The target is curlin from Pararhodobacter marinus.

Target sequence: MIAFPKAALLAAALAMPASLPLASPAEASGGISINIAPSNAREARLLRLGLAAYALHQDIETNGHVTQQGAHNAAGIAQGATDQAIIHQDGTGHTGTVSQTGGHNAYGLFQFGQNTTSHVSQTGGQTGLTVQFGW

Starting minibinder: MIKIDFGKDGGIYIYDEDENDPKSLKEILERFREYGRENLIFALIESFPELKELLEKYFDKVIKELEKKIKQ

Backbone model:
Amino acid sequence: MIAFPKAALLAAALAMPASLPLASPAEASGGISINIAPSNAREARLLRLGLAAYALHQDIETNGHVTQQGAHNAAGIAQGATDQAIIHQDGTGHTGTVSQTGGHNAYGLFQFGQNTTSHVSQTGGQTGLTVQFGW
Amino acid sequence: MIKIDFGKDGGIYIYDEDENDPKSLKEILERFREYGRENLIFALIESFPELKELLEKYFDKVIKELEKKIKQ
């Protein structure tokens, strides 16, 4: 008996209503957010190549990936087939989203510490990077 | 939270709505020096060393802008 019906219990655990906590960052009292939109094509290409190299090094085979280390972190990616998005959350209480429309976008969102929030939108052919440190 | 935007026009835009006093800015700078460079460097630079030089340039500009704001 290789496939137990009870293996579906793991899928049910993924449906936990817990939710969508509002581990609200509304009162994040300290932190820094560094948002980079490259001012020239050379820097944009370096960022795009760097995100691709990161994905290869991490053995990421999808064009969108969320890595979460810690607790109460929330993330979401909405993208098309030609977009690339990386969200990395390390710590507690981070919320991050990347929404990509128009194709050929690349974004990296890296959140460290506690209680950072970022919502990124790209509208075609754009490259960027956000790094946040919260406490 | 202080936000530092490096825009496509090459400009640097700082939004410091809640932490304008020198004491708070000094704490932000100290924590950024302590945590920021090392955490980002380990996560990204192991993957692409050429990106290191670019990120160090941006992070150095962050430090300079914060130091300038503290002295105002």

All structures and binding changes here are computed by a model, not measured.

## Candidate 1: F6I and G36I

Binder F6 pairs its backbone with a target strand and rests on I34 and I36, while binder G36 grazes target F133. What do F6I and G36I do?

Predicted affinity is far lower, and the model cannot place the binder reliably. Losing the ring or crowding the glycine's position could be responsible.

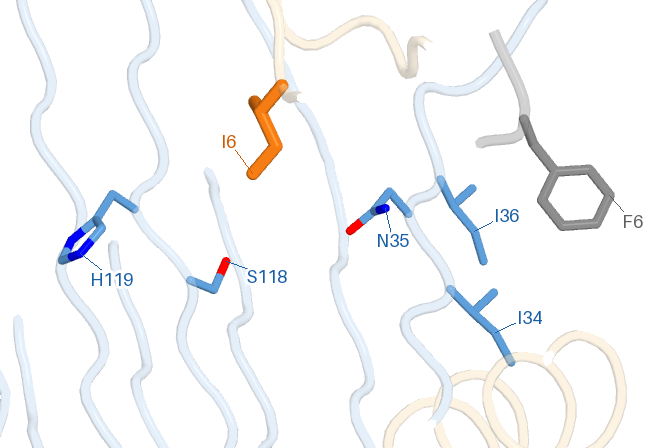
F6I overlaid on the baseline pose near target I34 and I36, with the old side chain gray, the new one orange and target residues blue. Throughout, dashed lines are the polar contacts of just the one model drawn; only those that persist from model to model count as bonds in the text.

## Candidate 2: I4V and Y58H

Binder I4 lies against target I32, and binder Y58 touches I36 and hydrogen-bonds to E43. How do the smaller side chains of I4V and Y58H fare?

They are predicted to destabilize the complex severely, leaving no dependable pose. Both remove nonpolar surface, a plausible cost beside the target's isoleucines.

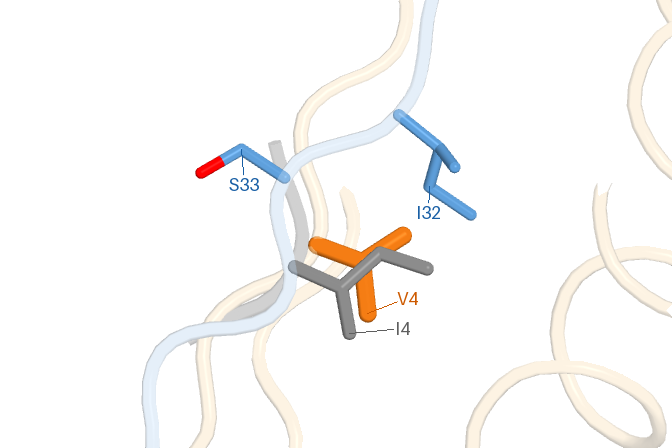
I4V overlaid on the baseline pose beside target I32 and S33.

## Candidate 3: K8Y, L44F, E46Q and Y58N

Binder K8 touches target A37, L44 meets Y54 and F110, E46 brushes H57, and Y58 contacts I36 and E43. What happens when all four change?

Predicted affinity decreases sharply, and the binder's placement becomes uncertain. Y58N gives up an aromatic contact, but the other mutations may share the blame.

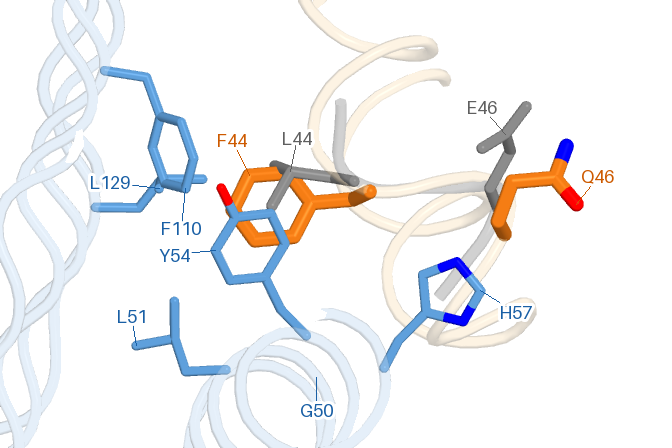
L44F and E46Q overlaid on the baseline pose near target Y54, H57 and F110.

## Candidate 4: K3R and L40Y

On the binder's strand, K3 skims target S33 and N35; in its first helix, L40 touches target V131. What comes of K3R and L40Y?

Predicted affinity increases, and both mutations enter the baseline. Binder R3 settles against target S33, Y40 meets F112 and F133, and F59 picks up V131, although a few contacts elsewhere disappear. Tyrosine probably suits this aromatic patch, but its contribution is not isolated.

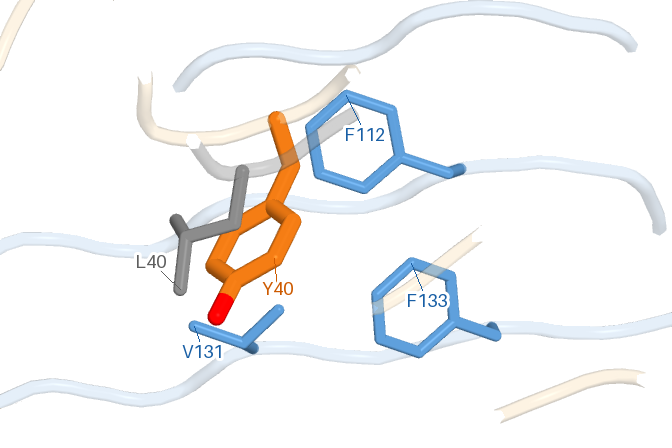
L40Y beside target F112, V131 and F133.

## Candidate 5: R3Y, I4Y, A43S and L51V

Binder R3 and I4 run alongside target S33, while binder A43 touches Y54 and L51 meets L47 and G50. How does the complex respond to these four mutations?

Its predicted affinity is much lower, with no trustworthy arrangement of the chains. Adjacent tyrosines may disturb the strand pairing.

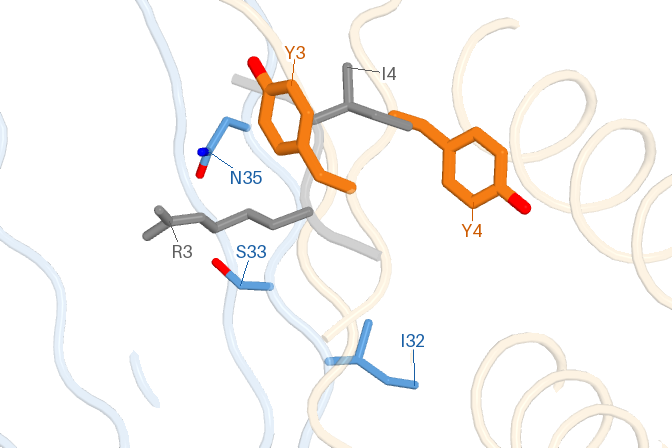
I4Y and R3Y near target I32, S33 and N35.

## Candidate 6: F32Q and A43L

In the binder's first helix, F32 nestles among target I32, I34 and F133, and A43 faces target Y54. What if F32Q adds polarity while A43L adds bulk?

The pair is predicted to destabilize the complex greatly, and no clear pose emerges. Burying glutamine's amide among nonpolar groups is a likely penalty.

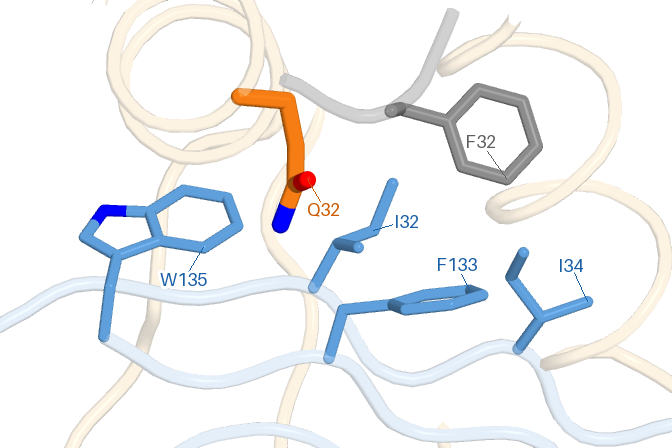
F32Q overlaid on the baseline pose among target I32, I34 and F133.

## Candidate 7: K8Y, I28F, N39L and V62M

Binder K8, I28 and V62 touch target A37, W135 and I34 respectively, while N39 has no steady partner. What do larger side chains bring?

Predicted affinity decreases steeply. Yet binder Y8 adds target P38 and Q126, F28 adds I32 and F133, L39 finds A13, and M62 keeps I34. These contacts do not explain the loss.

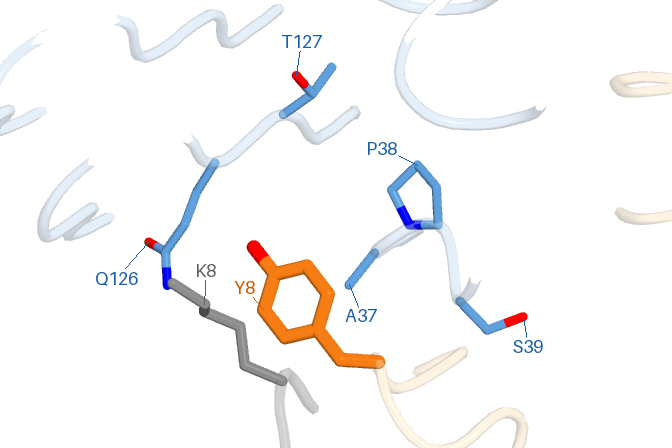
K8Y near target A37, P38 and Q126.

## Candidate 8: R3Q, R31M, N39E and E50D

Binder R3 rests on target S33, R31 lies against W135, and E50 grazes L46; binder N39 has no lasting contact. Where does mutating all four lead?

Predicted affinity is far lower, and the model settles on no reliable pose. Removing two arginines and adding an acid makes the binder more negative, which might matter alongside any lost packing.

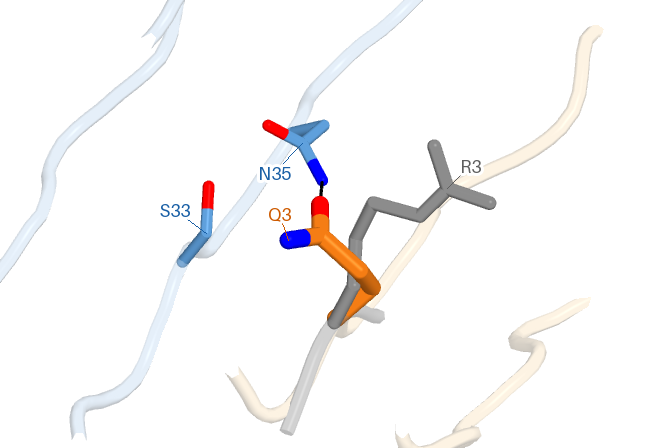
R3Q beside target S33 and N35.

## Candidate 9: K8E and L51A

K8E reverses a binder loop charge beside target A37, and L51A shortens a side chain touching target L47 and G50. Does either register?

Predicted affinity is essentially unchanged, so the baseline stays. Binder E8 still touches target A37, while A51 only brushes L46 and G50. Neither original side chain appears essential.

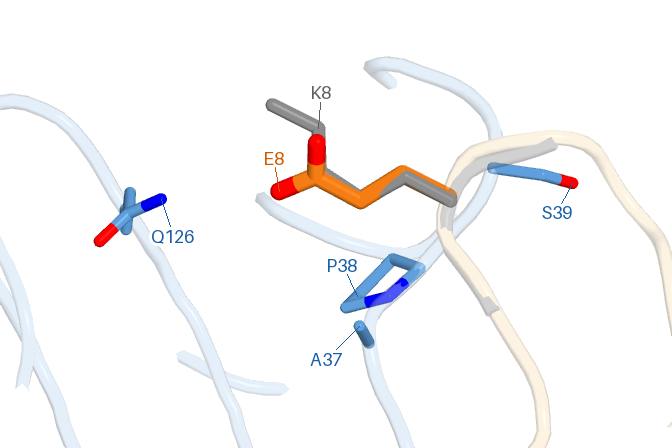
K8E near target A37, P38 and S39.

## Candidate 10: Y40L and L55I

Binder Y40 sits against target F112 and F133, and L55 lightly touches target I36, L47 and L129. What follows from Y40L with L55I?

Predicted affinity decreases. Binder L40 returns to target V131, and I55 only skims L129. This supports a role for the tyrosine ring, though L55I could contribute.

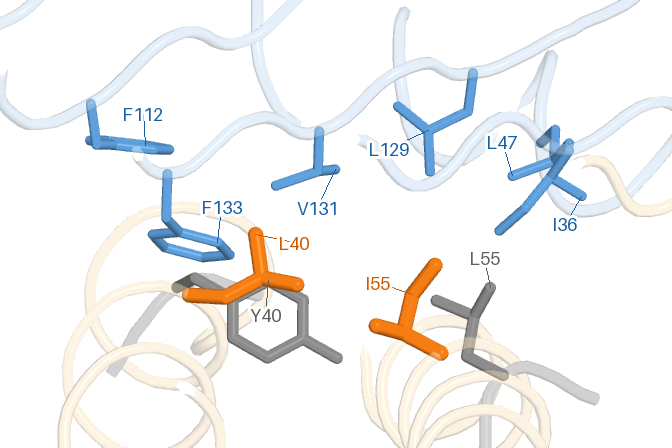
Y40L and L55I with target F112, L129, V131 and F133.

## Candidate 11: G7F, F32Y, F48E and L66D

Binder F32 contacts target I32, I34 and F133, and F48 touches A53. More faintly, binder G7 meets A37 and S39, and L66 meets I32. How does this set of replacements perform?

It is predicted to destabilize the complex heavily, leaving the pose unresolved. Two acids and a hydroxyl near nonpolar surface may be costly to strip of water.

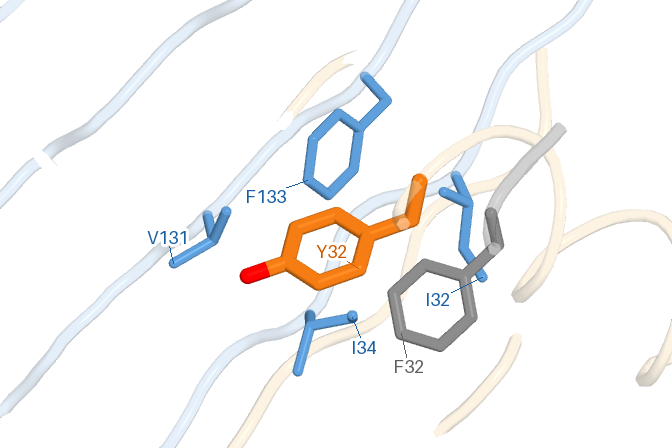
F32Y overlaid on the baseline pose near target I32, I34 and F133.

## Candidate 12: K8A, N20Y, A43P and F48N

Binder K8, A43 and F48 touch target A37, Y54 and A53 respectively, while loop residue N20 has no consistent partner. What is the effect of changing them together?

Predicted affinity is higher, and all four join the baseline. Binder N48 hydrogen-bonds to the backbone of target G50, A8 grazes A37 through S39, Y20 grazes S29 through G31, and P43 makes no steady contact. The new hydrogen bond may help, but no mutation can be credited alone.

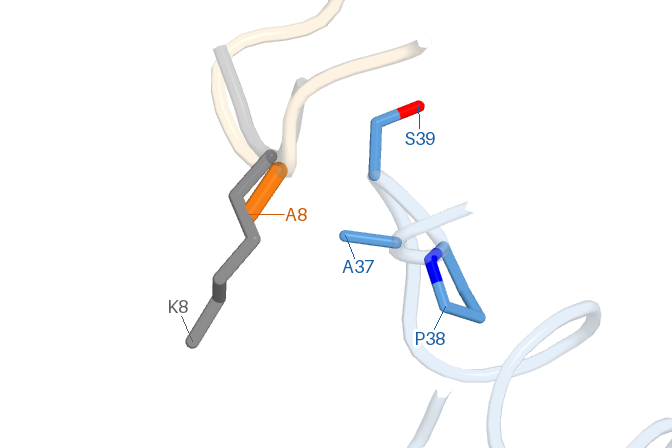
K8A beside target A37, P38 and S39.

## Candidate 13: R3K and Y58F

Binder R3 touches target S33, and Y58 lies against I36 and E43, hydrogen-bonding to the latter. What happens when R3K keeps the charge and Y58F removes the hydroxyl?

Predicted affinity holds about level, and the baseline is kept. Both new side chains preserve the packing, but the hydrogen bond goes. The ring therefore seems more important than its hydroxyl.

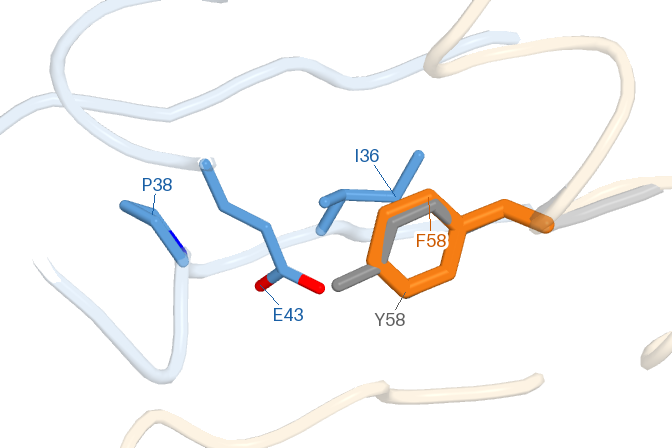
Y58F near target I36, P38 and E43.

## Candidate 14: F32M and L55N

Binder F32 is cradled by target I32, I34 and F133, and binder L55 now rests on L129. How do F32M and L55N compare?

Predicted affinity is much lower, with no convincing placement. Flexible methionine may be a poor substitute for a flat ring, or asparagine may be too polar beside leucine.

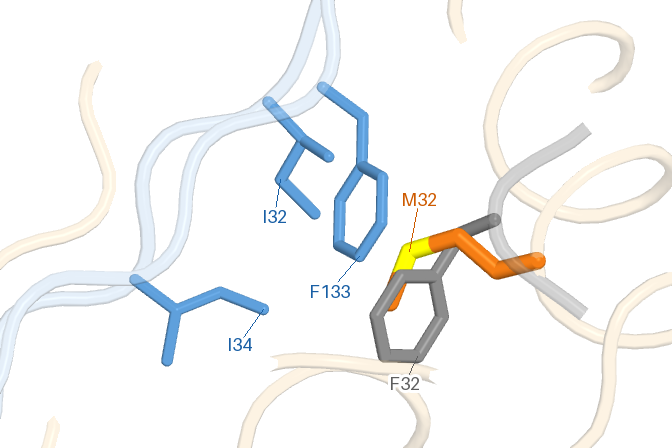
F32M overlaid on the baseline pose among target I32, I34 and F133.

## Candidate 15: F6Y, L51Y, L55W and K57H

Binder F6 meets target I34 and I36, L51 meets G50 and Y54, L55 touches L129, and K57 forms a salt bridge with E43. What do new rings at these positions do?

They are predicted to destabilize the complex substantially. Binder Y6 retains the strand contacts, but Y51 merely brushes target L46, W55 moves to I36, and H57 loses the salt bridge. Extra bulk may unseat the binder's second helix.

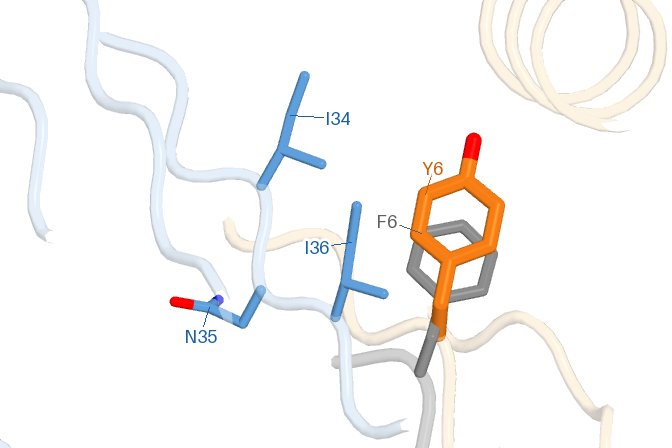
F6Y beside target I34, N35 and I36.

## Candidate 16: L44M and V62I

Binder L44 sits among target Y54, H88, F110 and F112, while binder V62 touches I34. What about L44M and V62I, which keep both nonpolar?

Predicted affinity decreases greatly. Binder I62 keeps target I34, but M44 trades target H88 and F112 for G50 and L51. Contacts also shift elsewhere, including a new salt bridge from binder E50 to target R42. Leucine's branched shape may fit the aromatic pocket better, though V62I is not ruled out.

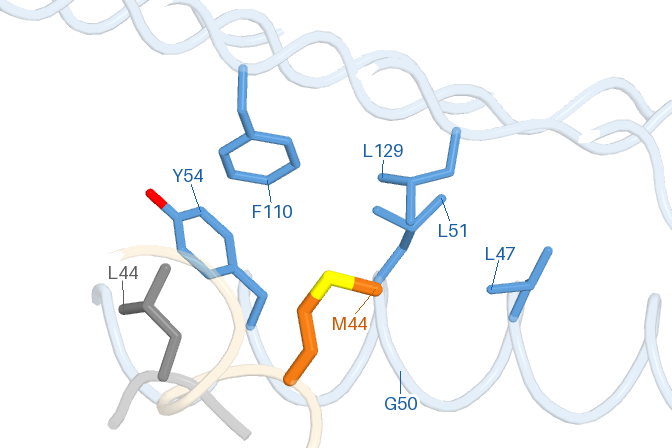
L44M near target L51, Y54 and F110, with the baseline binder overlaid on the new pose.

## What this target wants

The best design is candidate 12, which carries K3R, K8A, N20Y, L40Y, A43P and F48N. Its predicted affinity is far higher than the starting design's, and its interface is modelled with confidence.

Final sequence: MIRIDFGADGGIYIYDEDEYDPKSLKEILERFREYGRENYIFPLIESNPELKELLEKYFDKVIKELEKKIKQ

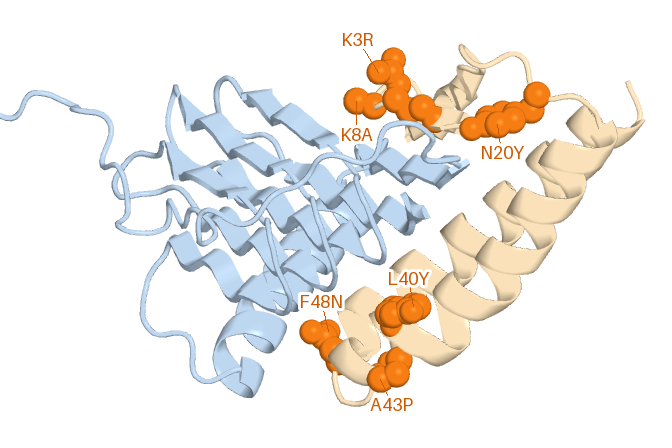
The final complex, with the target pale blue, the binder pale orange and side chains that differ from the start as orange spheres.

The predictions favor a binder strand whose I2, I4 and F6 pair backbone to backbone with the target between G31 and A37. Beside it, they favor well-fitted hydrophobic side chains: binder F32 against target I32, I34 and F133, an aromatic at 40 near target F112, and leucine at 44 in the target's aromatic pocket.

Binder position 58 appears to want a six-membered ring against target I36, with tyrosine or phenylalanine serving. The best model also links binder N48 to the backbone of target G50 and binder K57 to target E43, though neither link is tested alone. Binder position 8 accepts lysine, glutamate or alanine.

The predictions argue against replacing F32, putting small polar residues at 58, or crowding the strand and second helix with large rings. Because those mutations come in combinations, each warning is an inference. Extra contacts alone do not guarantee higher predicted affinity.